# An antibody Fv against ribonuclease VapC, swap by swap

The starting design is an antibody Fv whose heavy and light chains sit across a largely helical face of its target, ribonuclease VapC. Every structure and every change in binding described here is a computer prediction, and none is an experimental observation.

Target sequence: MTSGSALFDTNILIDLFSGRREAKQALEAWPPQNAISLITWMEVMVGAKKYHQEQRTRMALSTFNIINISQDIAERSVALRQEYKLKLPDAIILATAQLHRLELITRNTKDFAGIPGVVTPYELHPE

Starting design: VH: EVQLVQSGAEVKKPGSSVKVSCKASGYTFTKYLIHWVRQAPGQGLEWIGEIGNNDTEPNYNQKFKDRATLTVDKSTSTAYMELSSLRSEDTAVYYCAREEISKLPFTGMDIWGQGTLVTVSS VL: DIQMTQSPSSVSASVGDRVTITCKASQGIGRNLAWYQQKPGKSPKLLIYAADNLHSGVPSRFSDSGSGTDFTLTISSLQPEDFATYFCQQDHSDPYTFGGGTKVEIK

Numbering runs sequentially along each chain, without an antibody numbering scheme. Antibody residues are marked heavy or light, and all others belong to VapC.

The heavy CDR3 loop lays hydrophobic side chains against VapC's Leu16, Phe17, Met59, Ala60 and Phe64, while heavy Glu99 pairs with Arg56. Light CDR3 follows the target from Tyr51 to Tyr51's near neighbor Gln53, and light CDR1 and CDR2 meet Arg20 and Arg21.

## Heavy CDR3 and its surroundings

The first variant changes heavy asparagine 53 to phenylalanine and heavy glutamate 99 to tryptophan, and computed binding goes down. Heavy Asn53, in CDR2, only grazes Met59, whereas heavy Glu99 forms a salt bridge with Arg56. The variant cannot be placed reliably on the target, so its contacts are unknown. A bulky ring may fit poorly beside the arginine, but either swap could be responsible. The starting design remains the current lead.

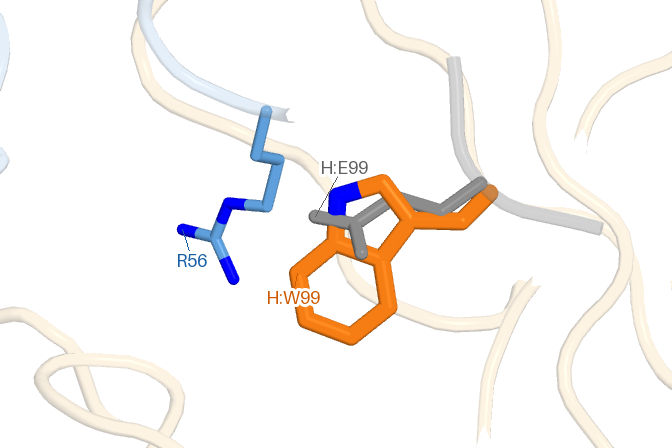
Heavy glutamate 99 to tryptophan beside VapC Arg56, with the old side chain gray, the new one orange and the target blue. Dashes in these pictures mark polar contacts in a single prediction; the text counts only contacts that most of the models share.

Changing heavy glutamate 99 to glutamine is predicted to be tolerated. The salt bridge to Arg56 becomes a hydrogen bond, and heavy Leu33 and heavy Thr56 gain contact with Gln55. A neutral polar partner of similar size therefore seems sufficient here. With no clear gain, the current lead keeps glutamate.

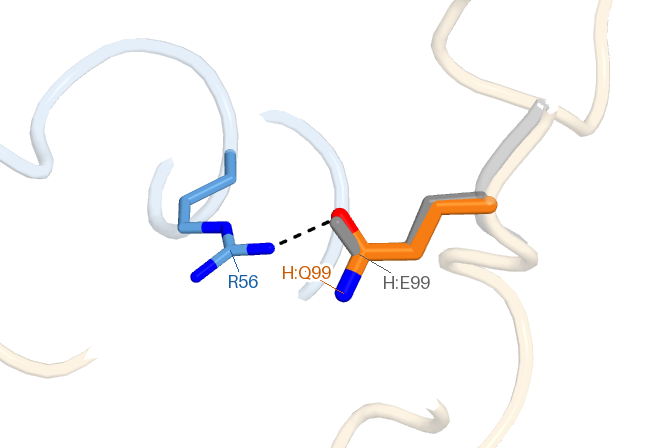
Heavy glutamate 99 to glutamine, with VapC Arg56.

With heavy proline 105 to glycine, predicted binding is improved. The proline rests against Gly19 and Lys24, while the glycine only brushes Leu16 and Phe17. The gains appear next door: heavy Lys103 hydrogen-bonds to Asn34 and, through its backbone, to Thr63, and heavy Leu104 meets Glu28. Glycine permits backbone angles that proline forbids, which may let the loop settle more favorably. This variant becomes the current lead.

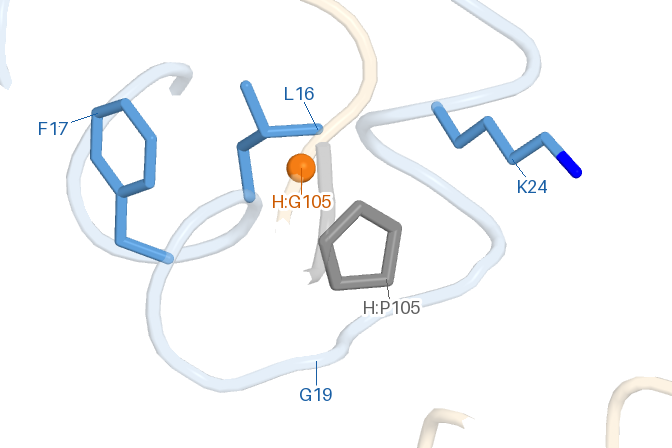
Heavy proline 105 to glycine among VapC Leu16, Phe17, Gly19 and Lys24.

The next variant pairs heavy serine 102 to threonine with light glycine 30 to aspartate, and computed binding goes up sharply. Heavy position 102 skims Ala60 and Thr63 with either side chain. In CDR1, light Asp30 lies against Ser18, which the glycine hardly reaches. Elsewhere, heavy Lys31 gains a hydrogen bond to Ser62, heavy Ile101 meets Ala60 and light Ala50 meets Gly19, although light Ser93 loses its bond to the Tyr51 backbone. The larger residues may seat both chains more snugly, but their contributions cannot be separated. Both swaps are carried forward.

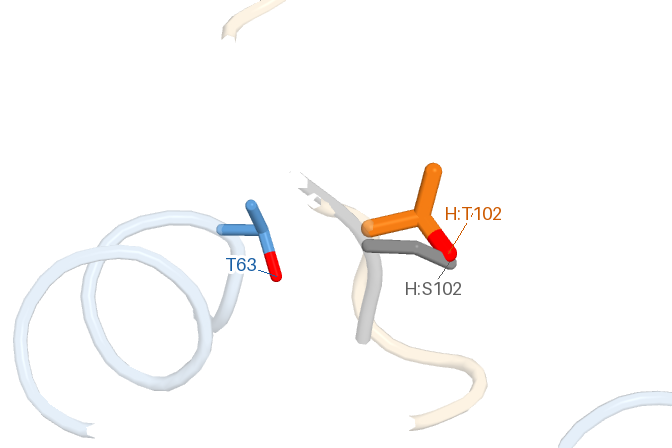
Heavy serine 102 to threonine near VapC Thr63.

## Heavy CDR1, heavy CDR2 and light CDR3

Predicted binding is unchanged by heavy lysine 31 to tyrosine. This CDR1 position gives up its hydrogen bond to Ser62 and lays a ring against Met59 and Thr63, while heavy Leu104 loses contact with Lys24. The gains and losses plausibly cancel, and lysine stays.

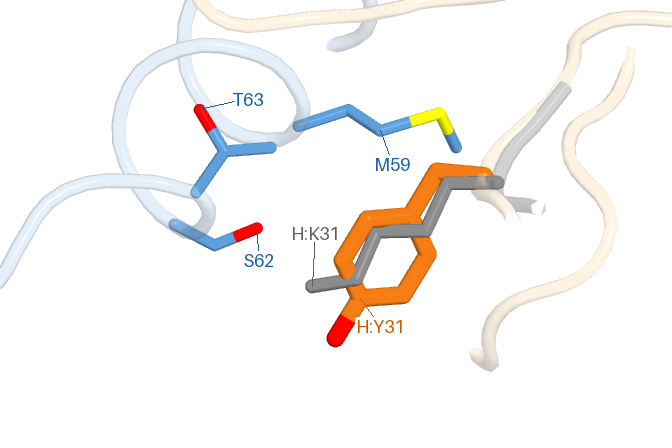
Heavy lysine 31 to tyrosine, with VapC Met59, Ser62 and Thr63.

In CDR2, heavy threonine 56 to valine leaves computed binding level. Valine has nearly the shape of threonine and leans on Gln55 as threonine does. Heavy Lys31 trades its Ser62 bond for contact with Met59, and the backbone of heavy Glu57 lets go of Gln55. Replacing the hydroxyl with a methyl brings no evident benefit, so the swap is left behind.

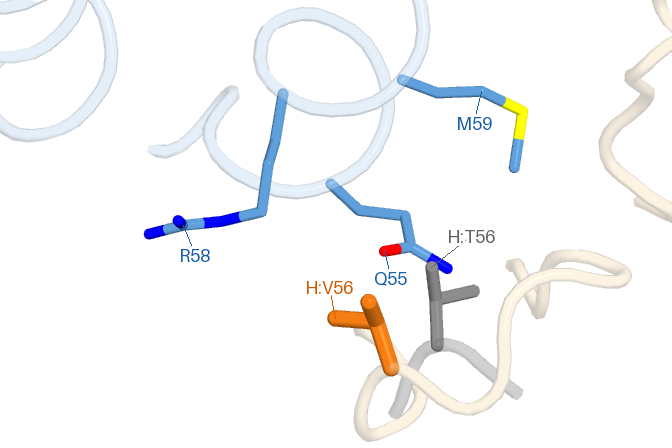
Heavy threonine 56 to valine beside VapC Gln55, Arg58 and Met59.

Light aspartate 94 to serine, in CDR3, is predicted to be advantageous. Both residues touch His52 and share a backbone-to-backbone hydrogen bond with Tyr51, but serine adds a bond to the backbone of His52. A small hydroxyl that can donate or accept may suit this loop better than a carboxylate, which can only accept. The variant becomes the current lead despite losing the hydrogen bonds from heavy Lys31 to Ser62 and from light Tyr96 to Arg56.

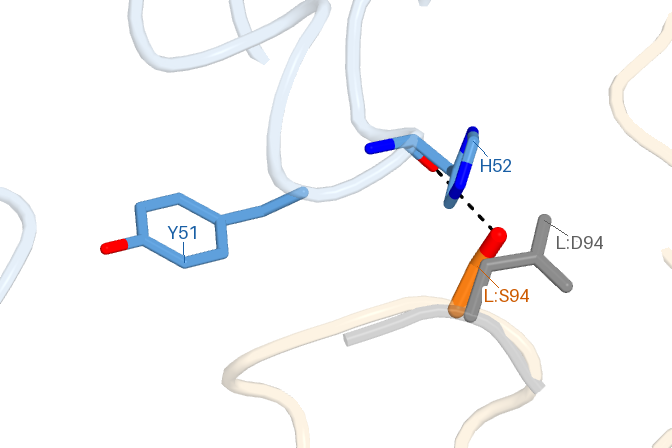
Light aspartate 94 to serine, with VapC Tyr51 and His52.

After heavy tyrosine 32 to phenylalanine, computed binding holds steady. Either ring at this CDR1 position makes only glancing contact with Met59, which neighboring heavy Lys31 now touches. The hydroxyl appears to matter little, and the current lead stands.

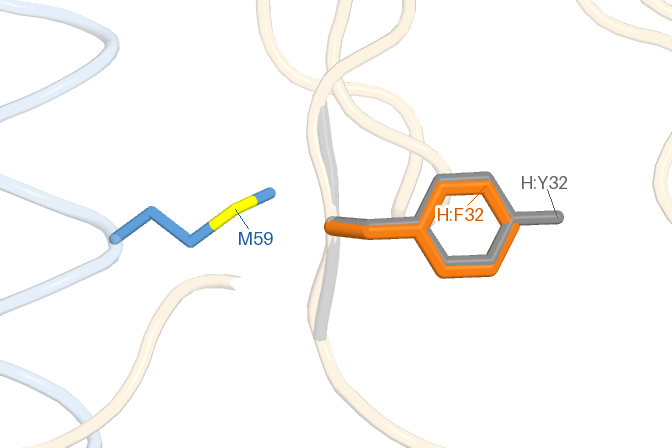
Heavy tyrosine 32 to phenylalanine near VapC Met59.

Swapping light tyrosine 96 to methionine is predicted to be tolerated. The CDR3 tyrosine lies against Gln53 and Arg56 and hydrogen-bonds to Gln53. Methionine keeps only the Arg56 contact, but light Ser94 picks up a bond to Gln53, perhaps compensating. Tyrosine is retained.

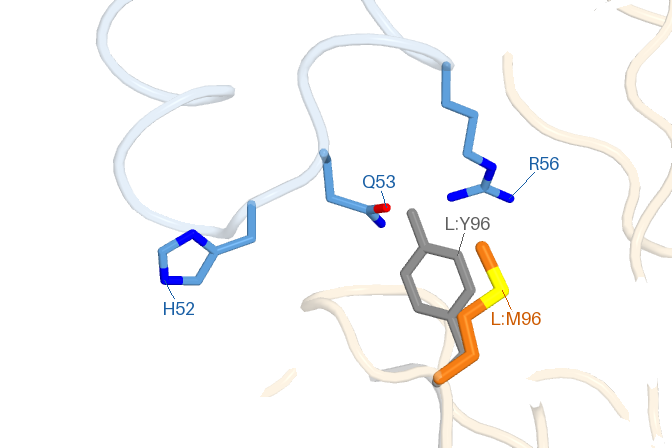
Light tyrosine 96 to methionine, with VapC His52, Gln53 and Arg56.

When heavy tyrosine 32 to phenylalanine is combined with heavy asparagine 59 to serine, predicted binding is unchanged. The ring still only grazes Met59. In CDR2, the shorter serine loses the asparagine's hydrogen bond to the His52 backbone and just reaches Gln55, and light Ser94 loses its own His52 bond. New contacts may offset this, as heavy Lys31 engages Met59 and Ser62 and heavy Phe106 meets Ala60. Neither swap is kept.

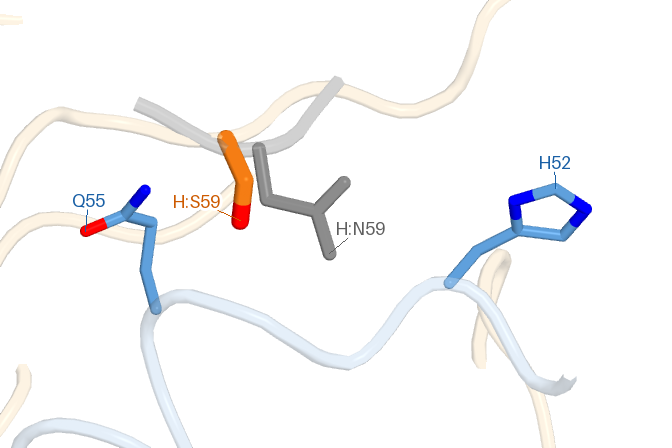
Heavy asparagine 59 to serine beside VapC His52 and Gln55.

Light tyrosine 96 to valine also leaves predicted binding unchanged. Valine makes no lasting contact with the target, giving up both Gln53 and Arg56, and light Ser94 loses its His52 bond. Meanwhile heavy Phe106 meets Ala60 and light Asp30 hydrogen-bonds to Ser18. Together with the methionine variant, this suggests that the ring is dispensable despite its contacts, though the current lead keeps it.

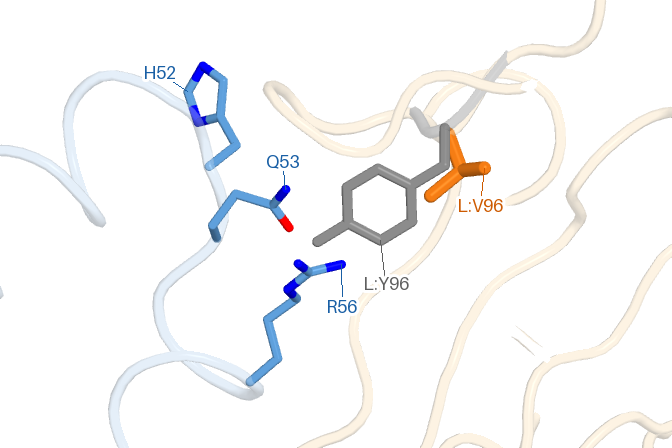
Light tyrosine 96 to valine, with VapC His52, Gln53 and Arg56.

## Around VapC Ser18, Gln55 and Arg56

Heavy glutamate 57 to tyrosine, made together with light arginine 31 to asparagine, is predicted to be tolerated. The heavy CDR2 position loses its backbone hydrogen bond to Gln55 and now only brushes it. The light CDR1 position releases Arg20 but keeps its Gly19 contact and its backbone-to-backbone bond with Ser18, a bond that needs no particular side chain. New hydrogen bonds from heavy Lys31 to Ser62 and light Asp30 to Ser18 may balance the losses. The pair is not adopted.

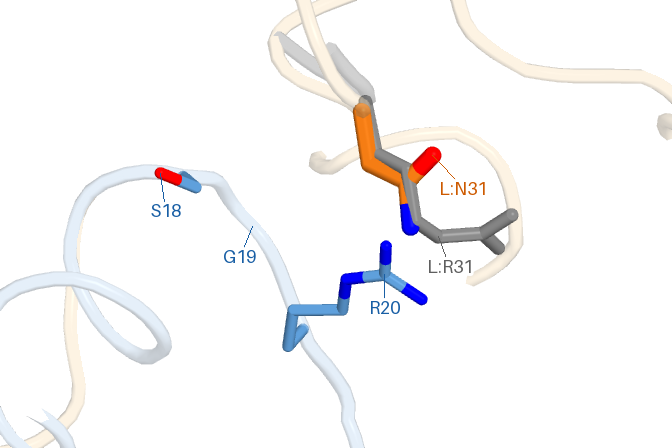
Light arginine 31 to asparagine along VapC Ser18, Gly19 and Arg20.

With light aspartate 91 to glycine and light histidine 92 to phenylalanine, both in CDR3, computed binding goes down steeply. Phenylalanine preserves the histidine's Tyr51 contact and backbone bond to Gln53. Glycine also keeps a backbone bond to Gln53, but loses the aspartate's salt bridge, packing and backbone bond with Arg56. Heavy CDR3 sheds contacts with Phe17, Glu28 and Thr63. A new salt bridge from heavy Glu50 to Arg56 and added contacts with Gln55 and Leu27 do not make up the difference. Removing the aspartate is the likelier cause, and both swaps are dropped.

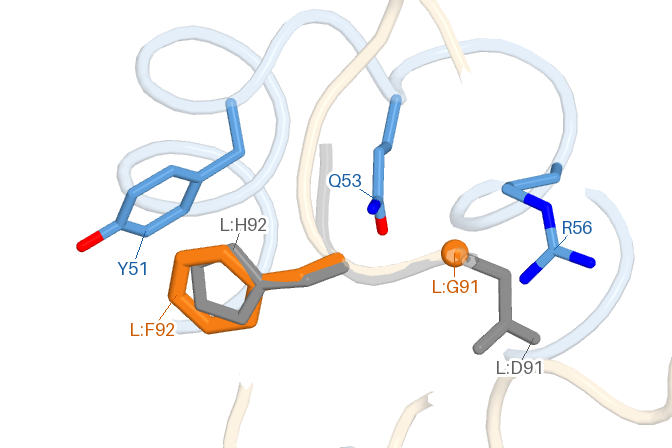
Light aspartate 91 to glycine and light histidine 92 to phenylalanine, with VapC Tyr51, Gln53 and Arg56.

Pairing light histidine 55 to glutamine with light aspartate 91 to glycine is predicted to be severely damaging. Light position 55, in CDR2, has no stable target contact before or after. The glycine again abandons Arg56, heavy Glu50 again steps in, and heavy CDR3 again loses Phe17 and Glu28. The glycine swap is never tested alone, but the repeated pattern suggests that light Asp91 both holds the arginine and helps seat the wider interface. The current lead stays.

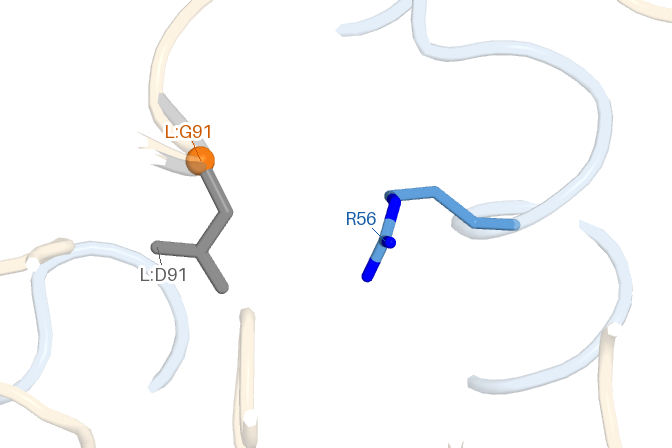
Light aspartate 91 to glycine beside VapC Arg56.

For heavy threonine 56 to glutamine, predicted binding is unchanged. The longer side chain stays against Gln55 and reaches Arg58, but lacks the hydrogen bond that threonine makes to Gln55 in the current lead. This looks like an even trade, and threonine remains.

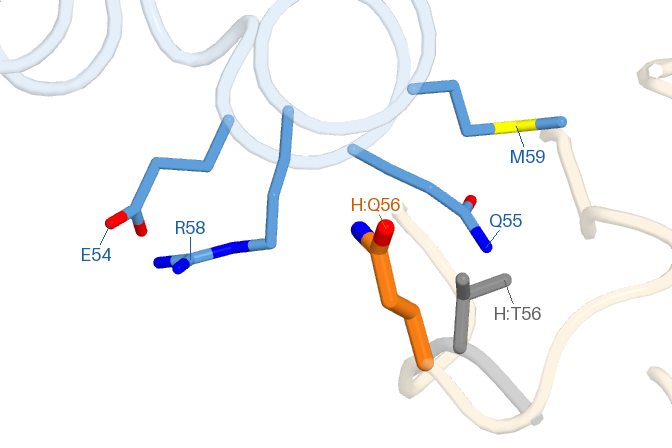
Heavy threonine 56 to glutamine among VapC Glu54, Gln55, Arg58 and Met59.

## The whole interface

The best design of the series carries heavy proline 105 to glycine, heavy serine 102 to threonine, light glycine 30 to aspartate and light aspartate 94 to serine. Its predicted binding is greatly improved over the start, and its interface is modelled with confidence.

Final design: VH: EVQLVQSGAEVKKPGSSVKVSCKASGYTFTKYLIHWVRQAPGQGLEWIGEIGNNDTEPNYNQKFKDRATLTVDKSTSTAYMELSSLRSEDTAVYYCAREEITKLGFTGMDIWGQGTLVTVSS VL: DIQMTQSPSSVSASVGDRVTITCKASQGIDRNLAWYQQKPGKSPKLLIYAADNLHSGVPSRFSDSGSGTDFTLTISSLQPEDFATYFCQQDHSSPYTFGGGTKVEIK

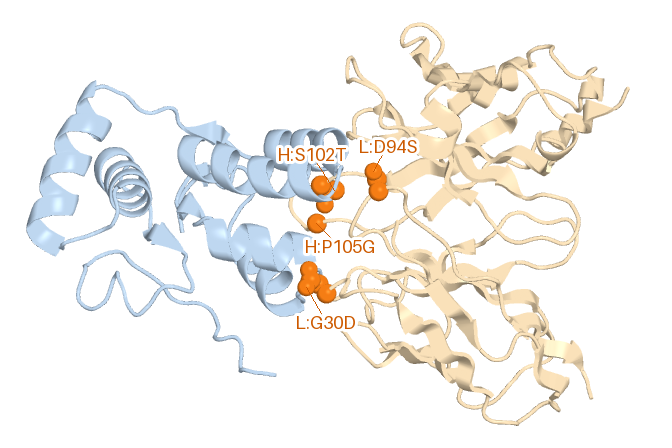
The final complex, with VapC pale blue, the antibody pale orange and the side chains that differ from the start as orange spheres.

The predictions favor a binder that surrounds VapC Arg56 with acidic or polar partners: aspartate at light 91, and glutamate or glutamine at heavy 99. The favored heavy CDR3 keeps hydrophobic side chains at 101, 104 and 106 against the target's helices, with a flexible glycine at 105. Along Tyr51 and His52, the predictions prefer a small hydroxyl at light 94. They also favor aspartate at light 30, beside Ser18, together with threonine at heavy 102.

Heavy 31, 32, 56, 57 and 59 and light 31 and 96 accept the replacements tried, with no clear predicted gain. The changes to avoid, each seen only in paired swaps, are stripping the side chain from light 91 and placing bulky aromatics at heavy 53 and 99 together.